Client: Which surface does my nanobody cover on its target, a predicted bacterial endonuclease distantly related to archaeal Holliday junction resolvase?

The target is: MSNFELQEKAVKAATRFIERKGYELLEAGWTSPEGTRIDLVANDEDTLVFIDVTATEYGEGGFEGGKVKRSDLEIAAASWLAGNSPDGEIQVRFDIIDMLVVSADRALLRHHINAFSCGVE

The starting nanobody is: QVQLVESGGGSVQAGGSLRLSCAASGQTSSIFMMGWFRQAPGKEREGVAALVPKVNRTYYADSVKGRFTVSLDNAKNTVYLQMNSLKPEDTALYYCAAAFSLLYYPGNPRSYDYWGQGTQVTVSA

Backbone model:
């Protein structure tokens, strides 16, 4: 499976996962003017969540954590907000969803809520 | 440990222009975002404009779009707010603010860690 196909499937699986947790999906696959990709943008109640999704095939190492630097993701999130600003007091959060693909139809998933808080990478 | 000093406030007639300055000192390399806020008597502090220095990305409140421009002089660690076509409704105490990370929406005062003391802008009819 190509890296693009793996990532596309991972983002779709992550979308289903967060929707089952009650998040409202706002954006999938958005690229900032600076070239940084945000895989998912979603509401978790009163919090706007920017999510970096990574996927690795079994046997290439374990879970990898995020693929985007905190600072680059923050810049991309600010750019998204410049074009999509709602009024009010929206808190912002950065999550990682990290997937390990075991077979064609089976993956393990870890959701790291607030993975970049107090943000030294 | 960032200090912010605003200047450039004053009185002007409607339709006039002013340029505010905010000089930053201290650990300015840690600044992720700078914002301009204003507070009129009896009103809550509201976001006016914001700028992310590293990429020069800007944000404006709808009420000031097309009239106000935020800009940065990296050499002087100074952010400017050019205010054109001023209206009496723009009368307020204007604050500069700095944030180390994106924790809230850029127009939300809670995003900002450091604040200046403010400079008064008064626009007469």
């Amino acid at each position: 499976m190509s890296n693009f196909e793996l990532q596309e499937k991972a983002v779709k699986a992550a979308t289903r996962f967060i929707e089952r947790k009650g998040y409202e999906l706002l954006e999938a696959g958005w690229t900032s003017p600076e070239g940084t990709r945000i895989d998912l943008v979603a509401n978790d109640e009163d919090t706007l969540v920017f999510i970096d999704v990574t996927a690795t095939e079994y046997g290439e190492g374990g879970f990898e954590g995020g693929k985007v630097k905190r600072s680059d993701l923050e810049i991309a999130a600010a750019s998204w907000l410049a074009g999509n600003s709602p009024d009010g007091e929206i808190q912002v959060r950065f999550d990682i969803i990290d997937m390990l693909v075991v077979s064609a139809d089976r993956a393990l998933l870890r959701h790291h809520i607030n993975a970049f808080s107090c943000g030294v990478e | 440990q960032v200090q912010l000093v605003e200047s450039g406030g004053g009185s002007v007639q409607a339709g006039g222009s002013l340029r505010l300055s905010c000089a930053a000192s201290g650990q300015t390399s840690s600044i992720f975002m700078m914002g301009w806020f204003r507070q009129a008597p009896g009103k809550e502090r509201e976001g006016v404009a914001a700028l992310v220095p590293k990429v020069n990305r800007t944000y404006y409140a709808d009420s000031v779009k097309g009239r106000f421009t935020v800009s940065l002089d990296n050499a002087k660690n100074t952010v400017y707010l050019q205010m054109n076509s001023l209206k009496p409704e723009d009368t307020a105490l204007y604050y500069c603010a700095a944030a180390f990370s994106l924790l809230y929406y850029p127009g939300n005062p809670r995003s900002y860690d450091y604040w200046g003391q403010g400079t008064q802008v008064t626009v007469s009819a």

Consultant: It covers the target's helix around Glu74 and Ile75, the strand carrying Gln91 and Val92, and the loop at Glu34. Numbering is sequential along each chain, without an antibody scheme. All structures and outcomes here are computed, and none is measured. Each candidate is compared with the reference, the best design so far.

Client: What about tyrosine 105 to glutamate in CDR3? The tyrosine grazes target Leu81, Pro86, Gly88, Ile90 and Val92.

Consultant: Predicted binding is reduced, and no reliable pose emerges. A charge probably suits this largely nonpolar patch less than a ring does.

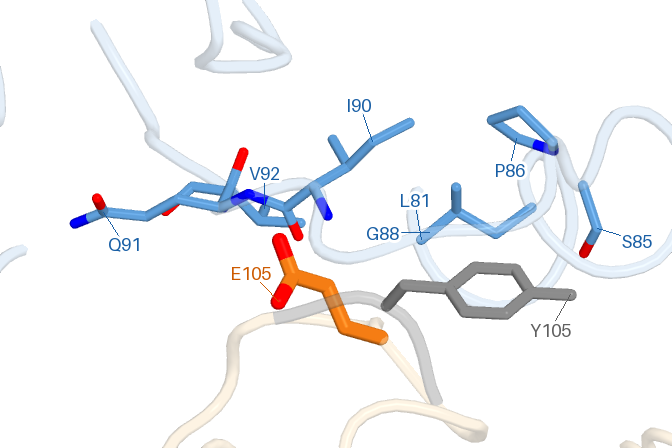
Tyrosine 105 to glutamate, overlaid on the earlier pose near target Leu81, Pro86 and Ile90, with the old side chain gray, the new orange and the target's residues blue. In every panel, a dashed line is a polar contact in that particular model; the text goes by what most predictions agree on, which may be fewer bonds.

Client: And serine 101 to glycine? This CDR3 serine brushes target Arg70 and Glu74.

Consultant: The modelled interface deteriorates, leaving the binder's placement uncertain. Glycine offers these charged residues no side chain and may loosen the loop.

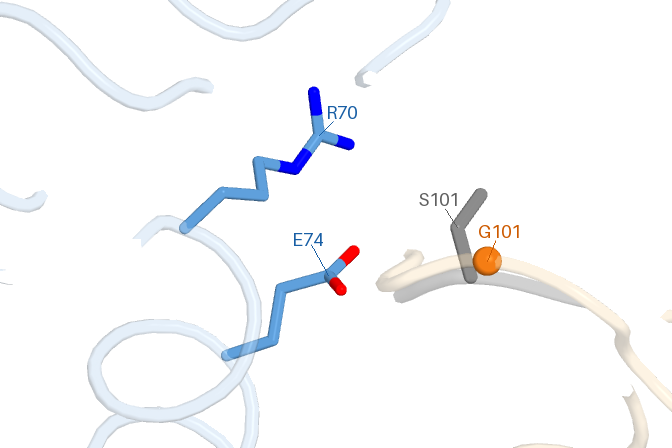
Serine 101 to glycine, overlaid on the earlier pose beside target Arg70 and Glu74.

Client: Suppose we change the same serine 101 to histidine?

Consultant: Predicted binding is greatly improved, and this becomes the reference. His101 hydrogen-bonds to target Arg70 and Glu74 and packs against both. Its ring can donate and accept hydrogen bonds, and apparently has the reach that serine and glycine lack.

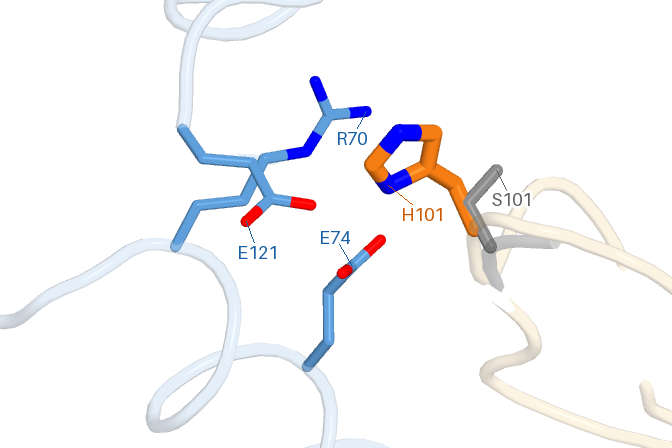
Serine 101 to histidine, with target Arg70, Glu74 and Glu121.

Client: How about methionine 33 to isoleucine with phenylalanine 100 to leucine? Met33 in CDR1 has no persistent target contact, and Phe100 in CDR3 skims target Glu74.

Consultant: The modelled interface deteriorates sharply. The binder shifts, and neither new residue keeps contact with the target. The originals may support the loops' shape, but the two effects cannot be separated.

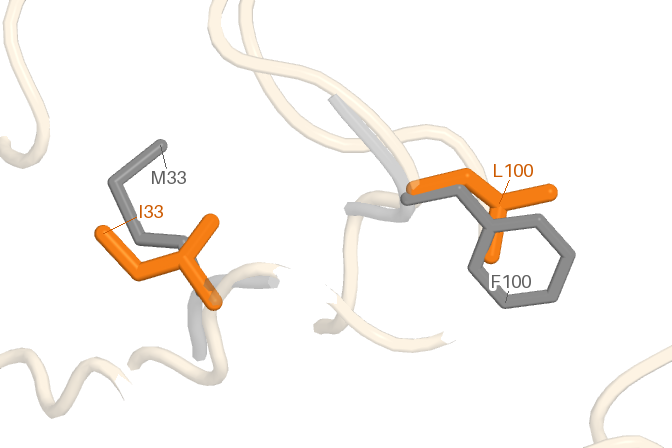
Methionine 33 to isoleucine and phenylalanine 100 to leucine, with no target residue near enough to draw.

Client: What of leucine 102 to glutamine? This CDR3 leucine lies against target Ala77, Ala78, Leu81 and Val92, with a backbone hydrogen bond to Glu74.

Consultant: Predicted binding is greatly reduced, with no dependable pose. Burying a polar amide in that hydrophobic patch between helix and strand is probably costly.

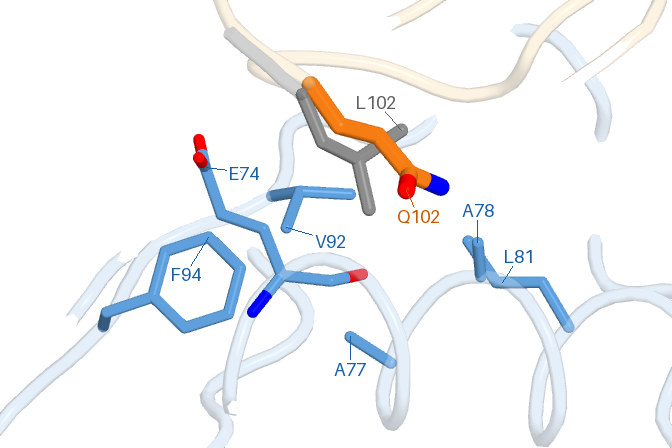
Leucine 102 to glutamine, overlaid on the earlier pose among target Ala77, Ala78, Leu81 and Val92.

Client: Take valine 52 to isoleucine with serine 111 to glutamine. Val52 in CDR2 just reaches target Ala78, while Ser111 in CDR3 makes no lasting contact.

Consultant: Here the modelled interface deteriorates severely, and the binder finds no convincing position. Extra bulk at 52 could crowd the site, though such sparse contacts explain little.

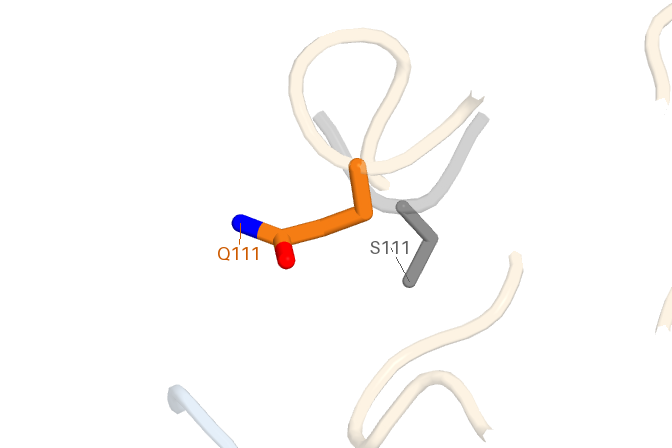
Serine 111 to glutamine, overlaid on the earlier pose, with no target residue within drawing range.

Client: And phenylalanine 32 to tyrosine with valine 52 to tyrosine? Phe32 in CDR1 rests on target Glu74 and Ile75, and Val52 grazes Ala78.

Consultant: Predicted binding is much reduced, and the pose is unreliable. Crowding at 52 would fit both replacements there, but the hydroxyl added at 32 could also be responsible.

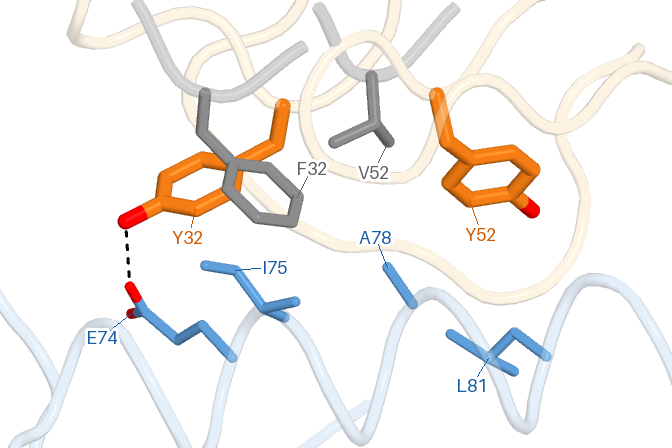
Phenylalanine 32 to tyrosine and valine 52 to tyrosine, with target Glu74, Ile75, Ala78 and Leu81.

Client: What does tyrosine 104 to leucine do? The CDR3 tyrosine packs against target Gln91.

Consultant: The modelled interface deteriorates markedly, without a trustworthy pose. A branched aliphatic group may be a poor substitute for a flat, hydroxyl-bearing ring beside glutamine.

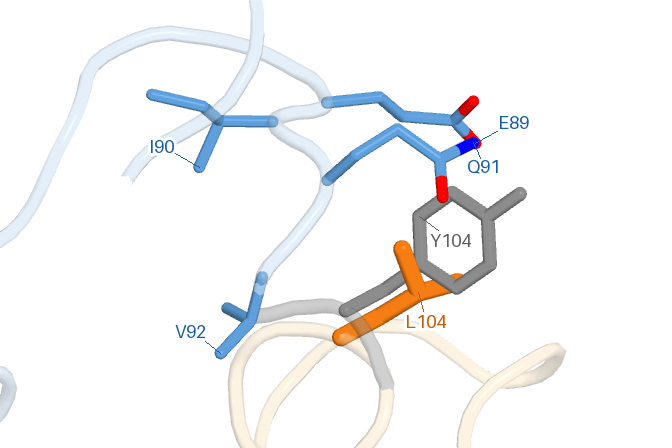
Tyrosine 104 to leucine, beside target Glu89, Ile90, Gln91 and Val92.

Client: Consider phenylalanine 32 to histidine alone, at the contact with target Glu74 and Ile75.

Consultant: Predicted binding is sharply reduced, and the placement becomes doubtful. Target Ile75 seems to favor a nonpolar ring, which would also fit the tyrosine result.

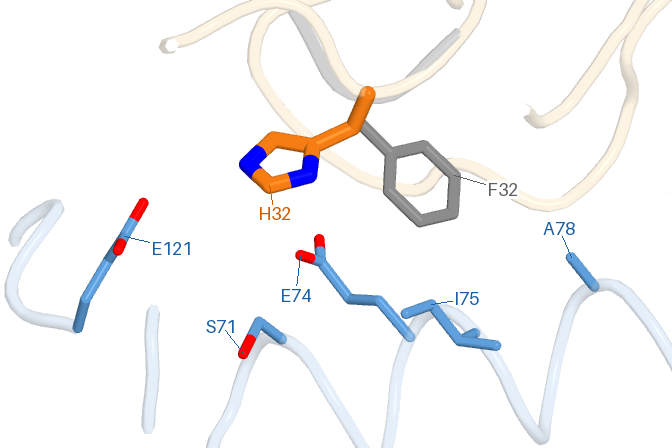
Phenylalanine 32 to histidine, overlaid on the earlier pose near target Glu74 and Ile75.

Client: How do asparagine 56 to glycine and asparagine 108 to serine fare together? Asn56 in CDR2 has no regular target contact, while Asn108 in CDR3 hydrogen-bonds to the backbone of target Gly88.

Consultant: The modelled interface improves, so both substitutions enter the reference. Gly56 makes no steady contact, and Ser108 sits against target Glu89. Binder Tyr105 gains packing and a hydrogen bond with target Ser85, while binder Leu102 loses target Leu81. The smaller residues may let the loops settle, though neither can be credited alone.

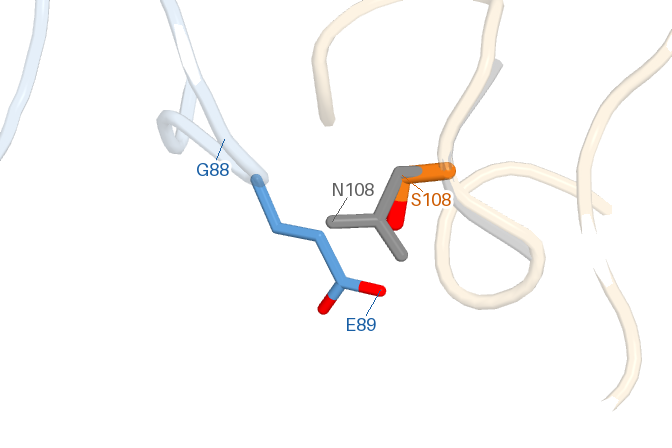
Asparagine 108 to serine, with target Gly88 and Glu89.

Client: What about valine 55 to leucine with phenylalanine 100 to valine? Val55 in CDR2 contacts target Glu34 and Ile75, and Phe100 brushes Glu74.

Consultant: Predicted binding is reduced. Leu55 keeps its partners and adds target Ala78 and Ser79, and binder Leu102 reaches target Phe94, but Val100 loses touch. The added contacts do not explain the decline. Both candidates lacking Phe100 fall behind, hinting that its ring supports CDR3.

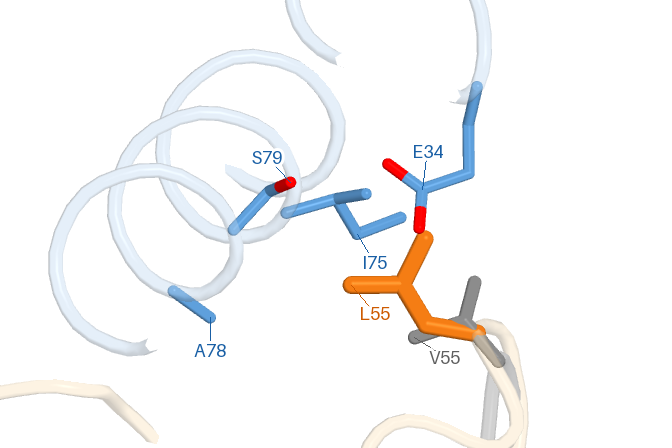
Valine 55 to leucine, with target Glu34, Ile75, Ala78 and Ser79.

Client: Suppose we pair phenylalanine 32 to tryptophan with tyrosine 104 to threonine? The original rings meet target Glu74 and Ile75, and Gln91, respectively.

Consultant: The modelled interface deteriorates greatly, and no credible pose remains. Tryptophan may be too bulky and threonine too short; either could account for it.

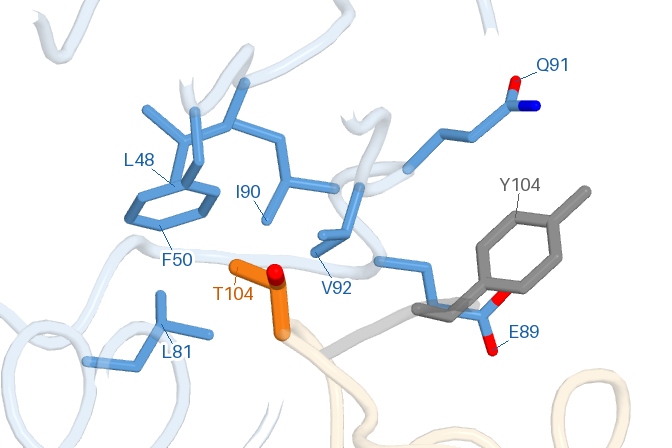
Tyrosine 104 to threonine, overlaid on the earlier pose near target Glu89, Ile90, Gln91 and Val92.

Client: And tyrosine 105 to asparagine with arginine 110 to aspartate? Tyr105 now packs against target Leu81, Ser85 and Pro86, hydrogen-bonds to Ser85, and pairs backbones with Ile90. Arg110 in CDR3 grazes target Glu89.

Consultant: Predicted binding is greatly reduced, with the pose unresolved. As with glutamate, losing the ring at 105 probably costs packing, and Asp110 might also repel target Glu89.

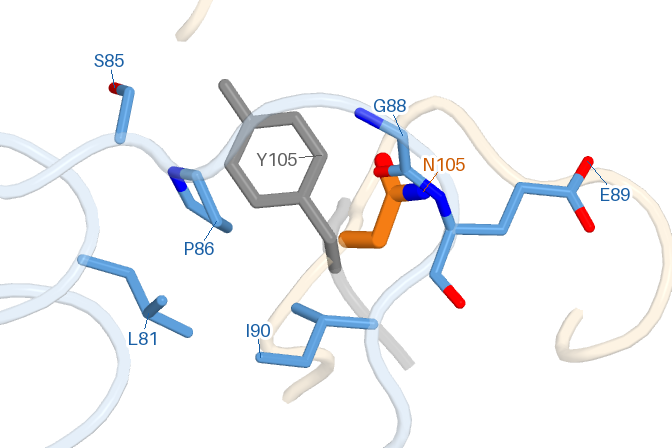
Tyrosine 105 to asparagine, overlaid on the earlier pose near target Leu81, Ser85, Pro86 and Ile90.

Client: What of tyrosine 104 to phenylalanine with serine 108 to asparagine? They currently lie against target Gln91 and Glu89, respectively.

Consultant: The modelled interface deteriorates steeply, and the binder cannot be placed with confidence. Earlier references tolerate Asn108, so the missing hydroxyl at 104 is suspect, although packing alone does not explain that and the substitution is not isolated.

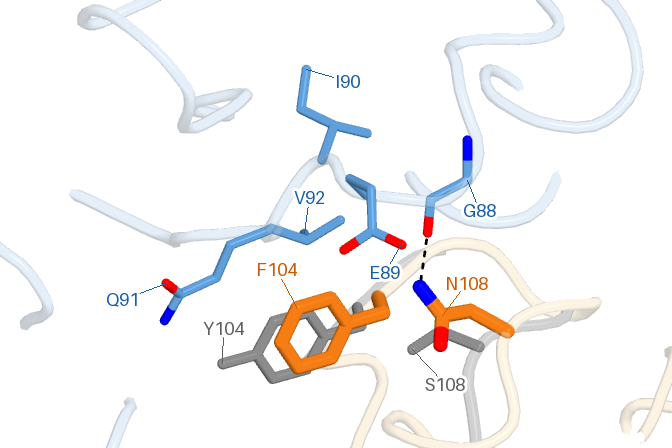
Tyrosine 104 to phenylalanine and serine 108 to asparagine, with target Gly88, Glu89 and Gln91.

Client: How about arginine 57 to isoleucine with serine 111 to glutamine? Arg57 in CDR2 forms a salt bridge with target Glu34, hydrogen-bonds to Ser79 and touches Ala82. Ser111 has no stable contact.

Consultant: Predicted binding is improved, and both substitutions join the reference. Ile57 packs against target Ala78 and Ser79, while Gln111 makes no steady contact. Binder Tyr59 and Leu102 gain target Leu81, and Leu102 trades target Ala78 for Phe94. Binder Val55 and Ser108 lose packing against target Glu34 and Glu89, respectively. Nonpolar packing on the helix may outweigh the salt bridge, though the credit cannot be divided. Since Gln111 is tolerated here, Ile52 looks the likelier cause of that earlier pair's decline.

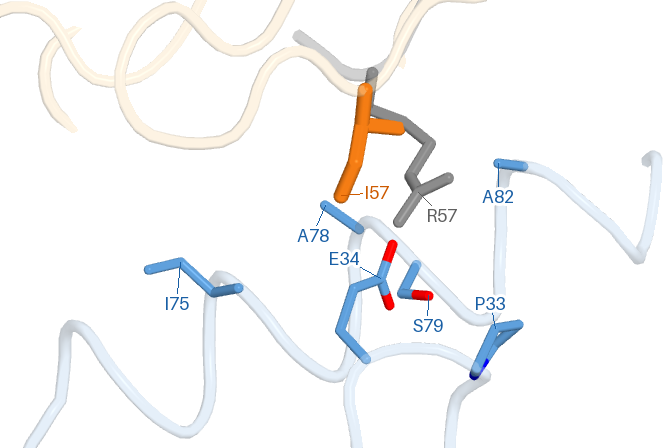
Arginine 57 to isoleucine, with target Glu34, Ala78, Ser79 and Ala82.

Client: Which design is best overall, and what does this target want?

Consultant: The best carries Gly56, Ile57, His101, Ser108 and Gln111. Its modelled interface is confident, and predicted binding is greatly improved over the start.

Its sequence is: QVQLVESGGGSVQAGGSLRLSCAASGQTSSIFMMGWFRQAPGKEREGVAALVPKVGITYYADSVKGRFTVSLDNAKNTVYLQMNSLKPEDTALYYCAAAFHLLYYPGSPRQYDYWGQGTQVTVSA

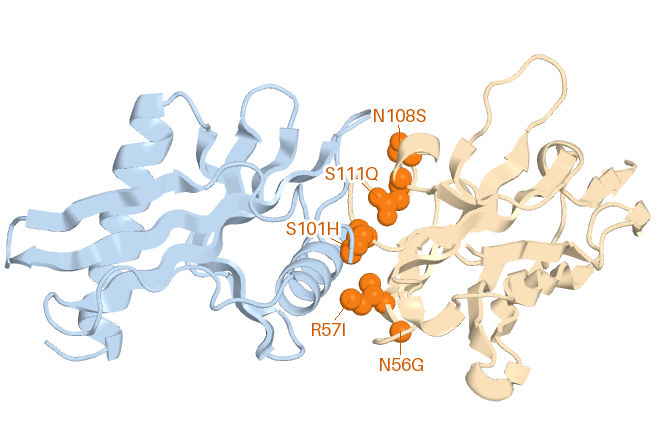
The whole final complex, with the target pale blue, the binder pale orange and side chains that differ from the start as orange spheres.

Consultant: The predictions favor a hydrophobic center with polar partners around it. Binder Leu102 fills the patch at target Ala77, Leu81, Val92 and Phe94, while Phe32, Val55, Ile57 and Tyr59 cover the target helix from Glu74 to Ala82. Binder His101 supplies hydrogen bonds to target Arg70 and Glu74, the clearest single gain.

Along the target strand, binder Leu103 and Tyr105 pair backbones with Val92 and Ile90. Tyrosine is favored at binder 104, against target Gln91, and at 105, against target Pro86 and Ile90. Binder Ser108 hydrogen-bonds to target Glu89, whereas the salt bridge to target Glu34 appears dispensable.

The predictions argue against glycine at binder 101, polar replacements for Phe32 or Leu102, and losing either CDR3 tyrosine at 104 or 105. More tentatively, since the evidence comes from paired substitutions, they favor keeping Phe100 and avoiding extra bulk at 52.